Q: What is the target, and where is the site?

A: It is YtxJ, a bacillithiol system protein from Bacillaceae, or possibly one domain of it. The site is a mostly helical surface with an adjoining loop.

Q: Here is the target sequence: MDAVVIQTREEFEQLSNQYQNFILFKHSLTCPISAEAKREFDLFCKETDTPVFILYVQKARDLSNEIAFLYSVKHESPQILIFKNNQVIWSDSHSNIKHDLITRQVEQTLK

The starting binder is this nanobody: QVQLQESGGGLVQPGGSLRLSCAASGTGVSLDYMGWYRQAPGKERELVASIQSGDGPYYAESVEGRFTISRDNVKNTLYLQMNSLKPEDTAMYYCRDALSGSWGQGTQVTVSS

Backbone model:
């Protein structure tokens, strides 16, 4: 699937109302660790049927921090979050973001 | 169940200061994921400051450097120190506990000459 870019609280509310299960990737445009994590996320996206979304932390600072507050998850970038039934059930960050780990976590939590 | 009670709002001149308080009570009170929202007339509620997991508090760009969130775990009270207030800060201010989802009733802040 192609990841859909979100930036605003309204966009996040729409997707969270539409999908019970989805994945959000928080990407930093200026961080080499985030560039590698983005490459791994893109590899995962090619093979998944789970809805996938991306925000750019430089452009969506307020949304990124509000998500961290509302779901009681430490804010990080890069960060990947798996949402199930209005909860974050798994997250990881930085160099831990690997496509085979994401695939495994989706199989264990969403399938 | 967590109950939240805000106080400390009022009318101030531009450049003035106010300190908002949010007293938390009930069972299972925790101040680890507490935040302040505001809602100006005709606008949506926005998060302006929060205590959350990580490397310290979050502040919205519009208030950073002027507002300070803090807590007193002995009194179960969350604070918002608001300095250098601007007319744009005029809003109803709400305390929220993210863990319980509870909201306070709100306290009005009006910045006007």

Numbering sequentially along each chain, how do they meet?

A: The binder's framework and its three CDR loops gather around target Phe69, with further contacts from Arg61 to Lys74 and at Arg9. All structures and outcomes here are computed predictions, untested by experiment.

Q: The first step puts tyrosine in place of Gln52 and serine in place of Asp55, in the binder's CDR2. What happens?

A: Gln52 hydrogen-bonds to target Asn65 and the Phe69 backbone and rests against Phe69; Asp55 grazes target Lys74. The variant is far less likely to bind, by the model. It has no reliable placement, and the two effects cannot be separated.

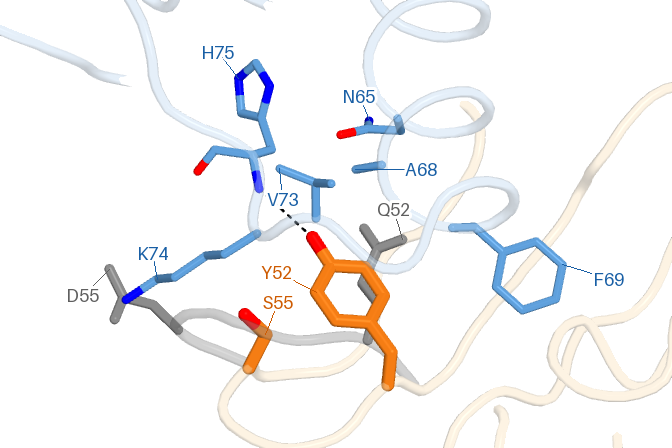
Tyrosine in place of Gln52 and serine in place of Asp55 near target Asn65, Phe69 and Lys74, with old side chains gray, new ones orange and target residues blue. Each close-up shows one of several predicted models, with close polar atoms joined by dashes; a bond that most other predictions lack is treated as absent in the text.

Q: What about methionine in place of Tyr59 and threonine in place of Arg96?

A: The Tyr59 backbone hydrogen-bonds to target Arg61, while Arg96, in CDR3, brushes target Phe69 and Leu70. This pair ranks far lower, leaving no dependable structure to explain why.

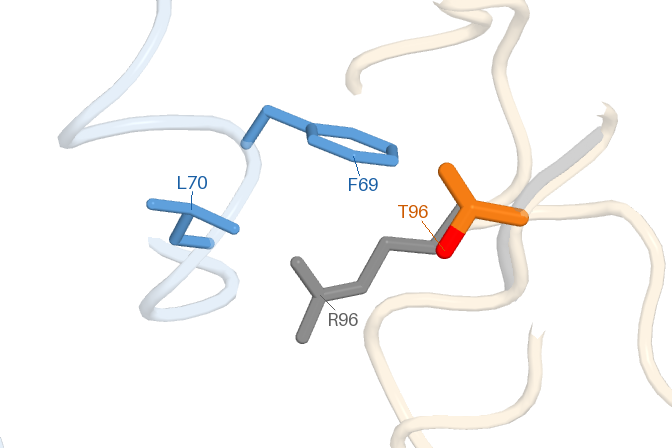
Threonine in place of Arg96, overlaid on the earlier pose by target Phe69 and Leu70.

Q: And phenylalanine in place of Ser50?

A: This CDR2 serine lies against target Phe69. The substitution is computed to be unfavorable. Its geometry is uncertain, but a ring may not fit where serine does.

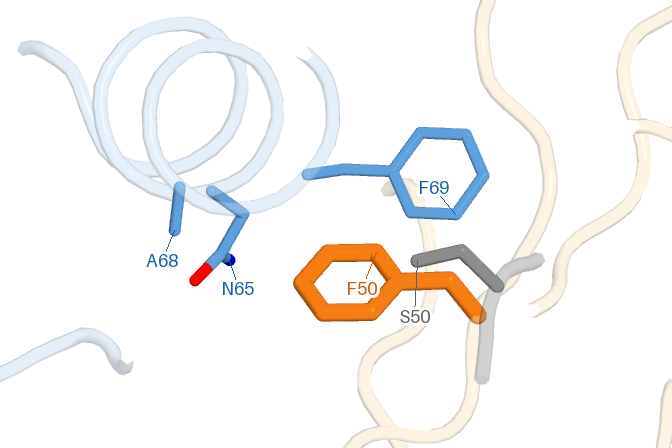
Phenylalanine in place of Ser50, near target Asn65, Ala68 and Phe69.

Q: How does tryptophan in place of Tyr33 fare?

A: Tyr33, in CDR1, touches target Ser72. The variant ranks higher and becomes the parent sequence, the base for further substitutions until something outranks it. Trp33 reaches target Phe69 and Val73 as well as Ser72, so its larger ring probably buries more nonpolar surface. Contact with target Lys74 passes from binder Ser53 to Asp55.

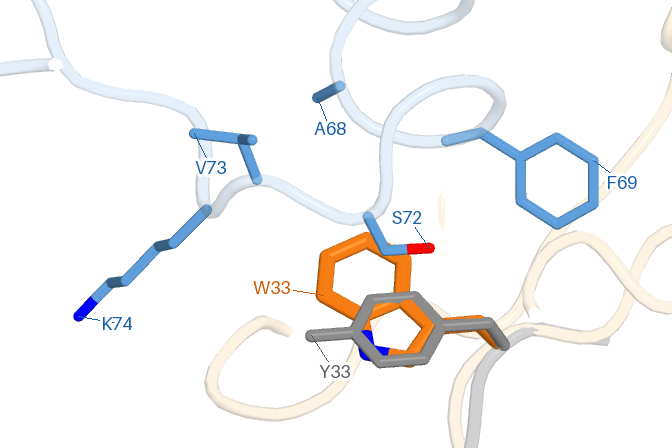
Tryptophan in place of Tyr33, beside target Phe69, Ser72 and Val73.

Q: What does proline in place of Tyr59 do?

A: Tyr59, in CDR2, makes that backbone hydrogen bond to target Arg61. With proline the design is expected to be a stronger binder, and it is carried forward. Pro59 only skims target Asp62, but binder Glu61 gains packing and a backbone hydrogen bond there, while Tyr58 loses its bond to that aspartate and Asp55 eases off target Lys74. Proline may help by restricting the local backbone.

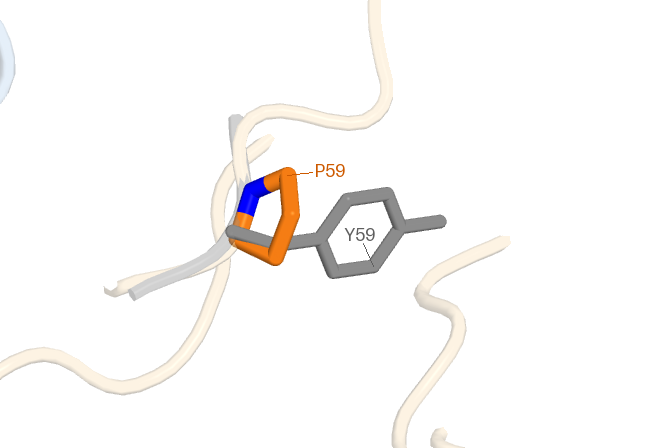
Proline in place of Tyr59, with no target residue near enough to draw.

Q: Suppose there is serine in place of Tyr58 and tyrosine in place of Ala98?

A: Tyr58 now lightly touches target Asn65, and Ala98, in CDR3, sits against target Phe69. By the model, binding becomes much less likely. No clear arrangement emerges; crowding at position 98 is plausible, though this step does not isolate it.

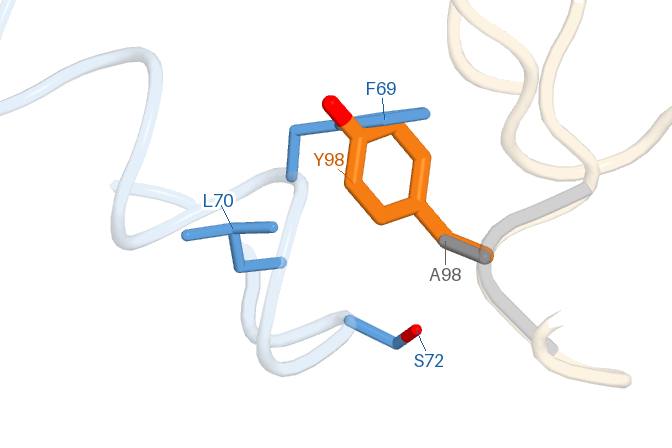
Tyrosine in place of Ala98, overlaid on the earlier pose by target Phe69, Leu70 and Ser72.

Q: What about tyrosine in place of Gln52 alone?

A: In this parent sequence, Gln52 hydrogen-bonds to the target's Asn65 backbone and contacts Phe69. The variant ranks far lower and cannot be placed reliably. Tyrosine may be too long for the space.

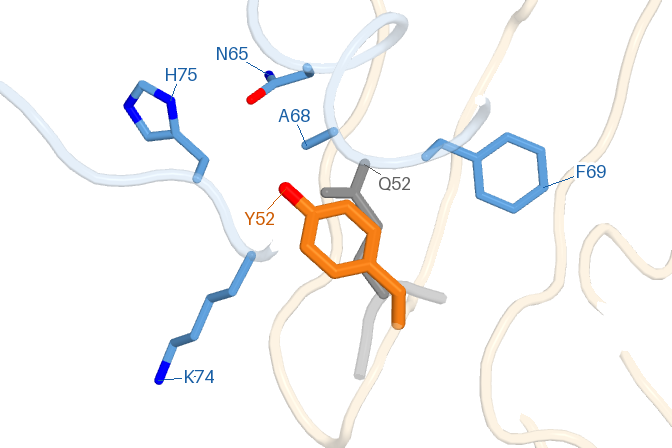
Tyrosine in place of Gln52, near target Asn65, Ala68 and Phe69.

Q: And phenylalanine in place of Ser50, on this parent sequence?

A: Ser50 still meets target Phe69. The change is computed to be strongly unfavorable. Phe50 contacts target Asn65 and Phe69, but binder Gln52 loses its hydrogen bond to the Asn65 backbone, suggesting that the ring gains contact by disturbing a neighbor.

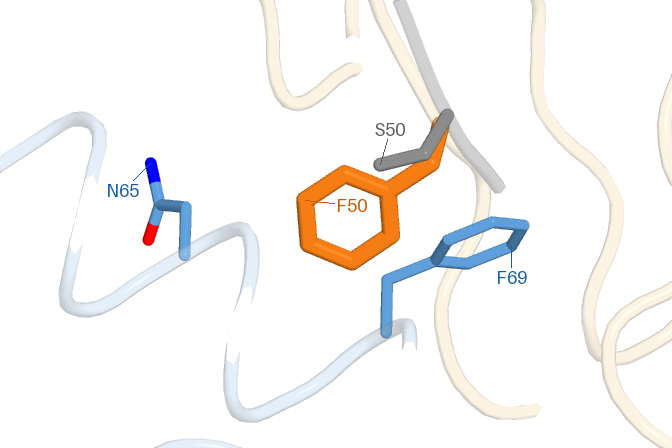
Phenylalanine in place of Ser50, beside target Asn65 and Phe69.

Q: What comes of phenylalanine in place of Ala98?

A: Alanine's methyl group rests on target Phe69. A much weaker binder is expected, with no trustworthy pose. As the only substitution, it suggests that this position lacks room for a ring.

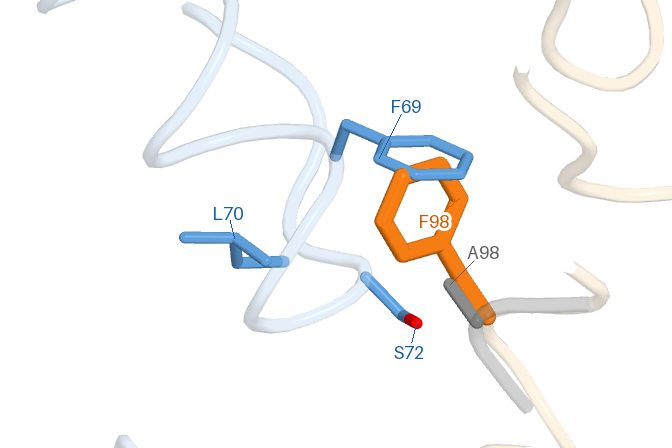
Phenylalanine in place of Ala98, overlaid on the earlier pose by target Phe69, Leu70 and Ser72.

Q: How about histidine in place of Gln52 with alanine in place of Ser53?

A: Gln52 touches target Phe69 and bonds to the Asn65 backbone; Ser53 has no lasting contact. This design ranks far higher and becomes the parent sequence. His52 lies against target Asn65, Ala68 and Phe69, while Ala53 finds no steady partner. A compact ring may fit this helix where tyrosine's does not, but the credit belongs to the pair.

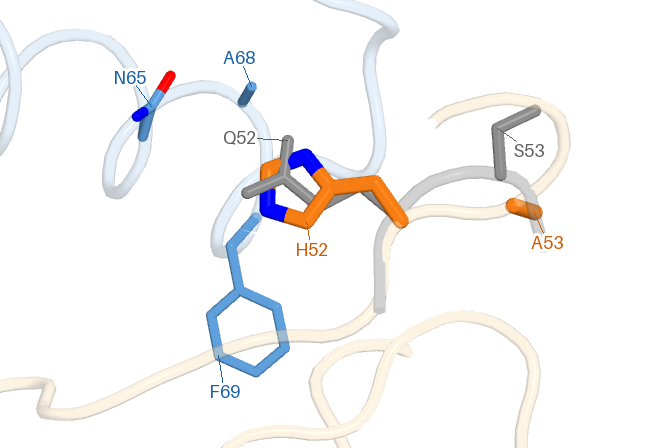
Histidine in place of Gln52 and alanine in place of Ser53, with target Asn65, Ala68 and Phe69.

Q: What follows from aspartate in place of Gly35 and tyrosine in place of Ala98?

A: Gly35, in CDR1, grazes target Phe69, which Ala98 contacts more fully. The combination is computed to be highly unfavorable. Its placement is unresolved, but both charge and bulk could be costly beside that nonpolar ring.

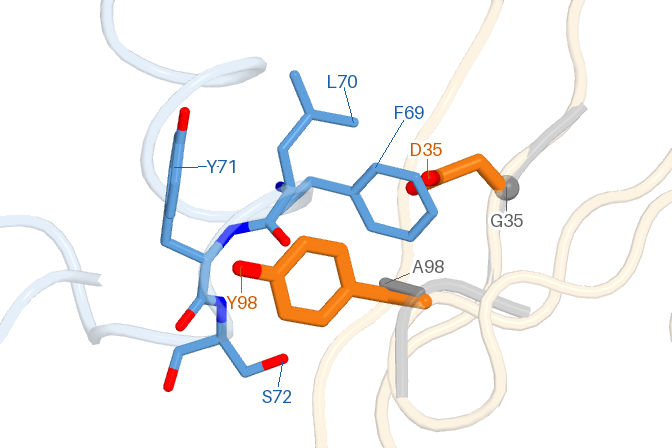
Aspartate in place of Gly35 and tyrosine in place of Ala98, overlaid on the earlier pose by target Phe69, Leu70 and Ser72.

Q: And valine in place of Arg96?

A: Arg96 makes only glancing contact with target Phe69 and Leu70. The variant is much less likely to bind, by the model. Val96 settles against Phe69, yet binder His52 loses contact with target Asn65. Arginine may support the surrounding geometry, though the contacts hardly explain so large a drop.

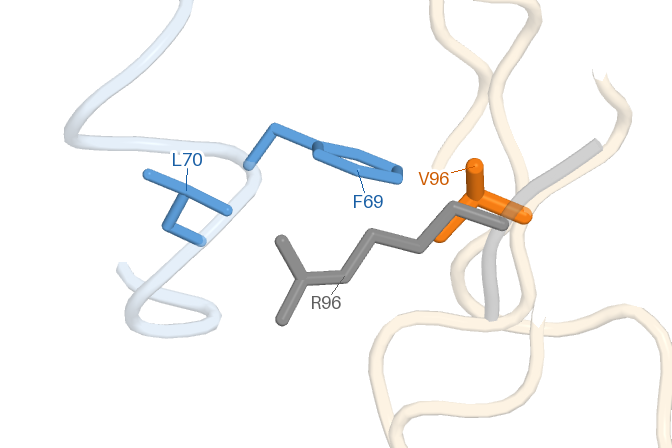
Valine in place of Arg96, beside target Phe69 and Leu70.

Q: What about isoleucine in place of both Gly54 and Leu99?

A: Gly54, in CDR2, skims target Lys74, and Leu99, in CDR3, skims target Ser72. The result ranks far lower. Ile54 has no persistent contact, and Ile99 behaves much like leucine. The contacts reveal little; perhaps CDR2 needs glycine's backbone freedom.

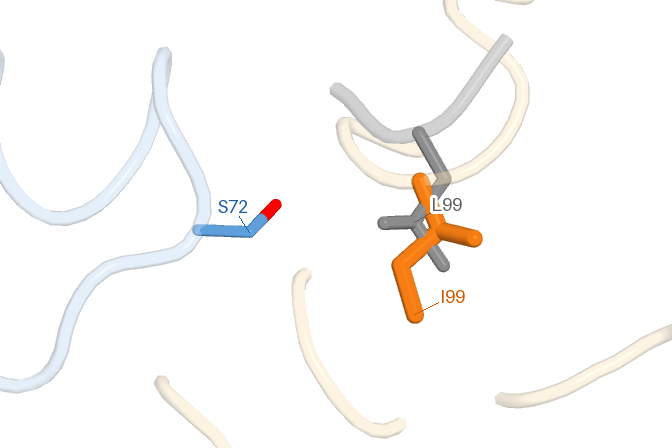
Isoleucine in place of Leu99, near target Ser72.

Q: How do tyrosine in place of Trp33 and isoleucine in place of His52 fare?

A: Trp33 covers target Phe69, Ser72 and Val73; His52 meets target Asn65, Ala68 and Phe69. This is expected to be a weaker binder. Ile52 keeps histidine's partners and Ala53 gains target Lys74, but Tyr33 retains only Ser72. Reduced coverage may contribute.

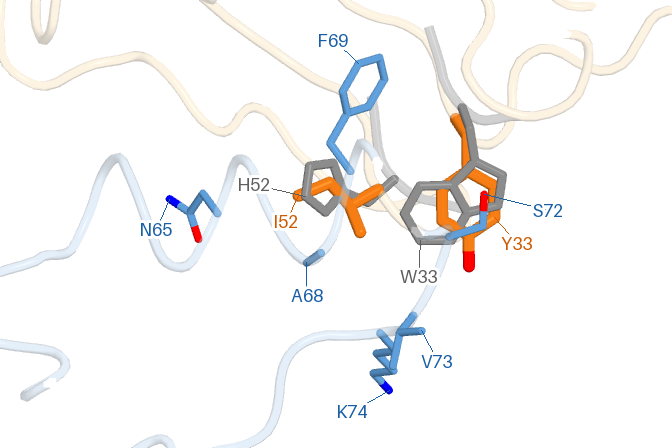
Tyrosine in place of Trp33 and isoleucine in place of His52, with target Asn65, Phe69, Ser72 and Val73.

Q: Suppose there is lysine in place of Gly35 and glutamate in place of Gly54?

A: These glycines just reach target Phe69 and Lys74, respectively. The model makes binding far less likely and offers no convincing arrangement. Either site may struggle to accommodate a long, charged side chain.

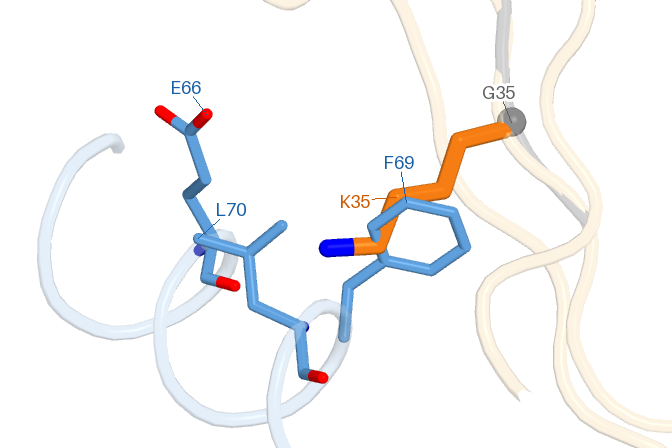
Lysine in place of Gly35, overlaid on the earlier pose by target Glu66, Phe69 and Leu70.

Q: What does tyrosine in place of Trp33 do by itself?

A: Trp33 spans target Phe69, Ser72 and Val73. Reverting it is computed to be strongly unfavorable. Tyr33 touches Phe69 and Ser72 but misses Val73, supporting the idea that tryptophan's broader reach matters.

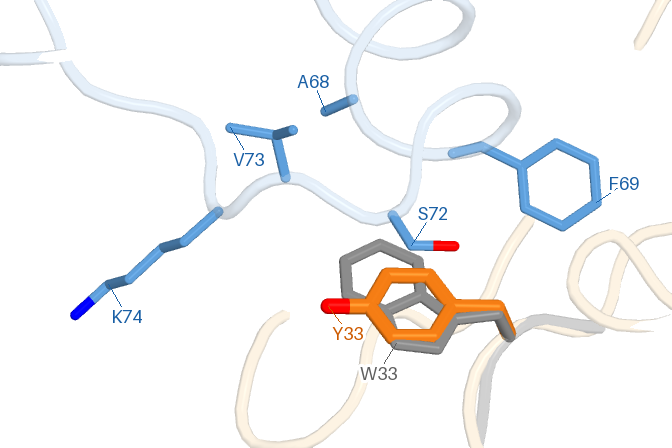
Tyrosine in place of Trp33, beside target Phe69, Ser72 and Val73.

Q: And leucine in place of Ile51 with glutamate in place of Asp55?

A: Ile51, in CDR2, brushes target Phe69, and Asp55 leans on target Lys74 in this parent sequence. The pair ranks far lower, without a dependable pose. Both substitutions preserve chemical character, so side-chain shape or length may matter.

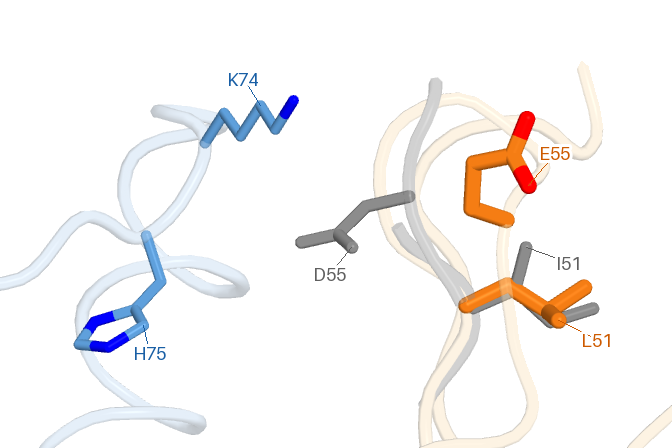
Leucine in place of Ile51 and glutamate in place of Asp55, overlaid on the earlier pose by target Lys74 and His75.

Q: What about asparagine in place of Ile51?

A: Ile51 has only that faint contact with target Phe69. A weaker binder is expected. Asn51 keeps the faint contact, and binder Glu61 even gains a salt bridge to target Arg61. The interface does not explain the loss; a polar residue may disturb the nanobody's own packing.

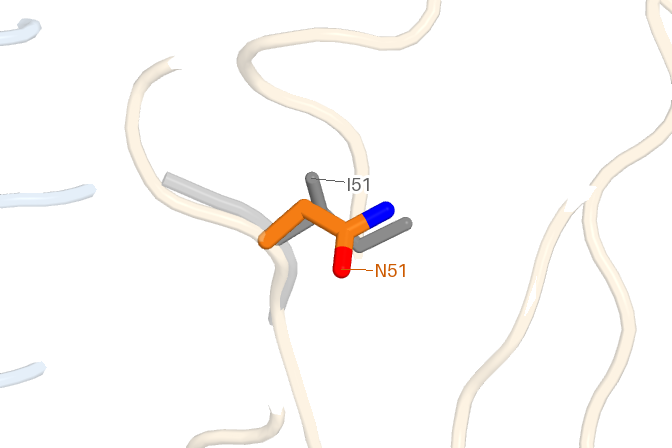
Asparagine in place of Ile51, with no target residue near enough to draw.

Q: Which design ranks highest overall?

A: It carries tryptophan in place of Tyr33, histidine in place of Gln52, alanine in place of Ser53 and proline in place of Tyr59. It ranks far above the start, with a confidently predicted interface. Its sequence is: QVQLQESGGGLVQPGGSLRLSCAASGTGVSLDWMGWYRQAPGKERELVASIHAGDGPYPAESVEGRFTISRDNVKNTLYLQMNSLKPEDTAMYYCRDALSGSWGQGTQVTVSS

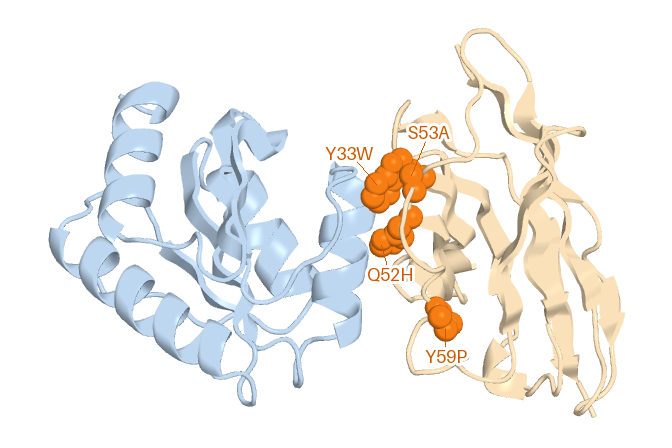
The whole final complex, with the target pale blue, the binder pale orange and side chains that differ from the start as orange spheres.

Q: What does this target want from a binder?

A: The predictions favor a close fit around target Phe69. That means a broad tryptophan at binder position 33, extending to target Ser72 and Val73; a compact histidine at 52, introduced together with Ala53; and small side chains at 50 and 98. Framework Tyr37 and Leu47, never varied here, complete the enclosure and also contact target Glu66.

At the polar edge, they favor binder Pro59, with Glu61 meeting target Asp62 and Glu64 forming a salt bridge to target Arg61.

They disfavor phenylalanine at binder positions 50 and 98, tyrosine at 52, valine at 96 and asparagine at 51. Keeping Gly35 and Gly54 also looks prudent, though that evidence comes only from paired substitutions. Extra contact alone is a poor guide: Phe50 and Val96 each touch more of the target, yet both cost position 52 an interaction and rank far lower.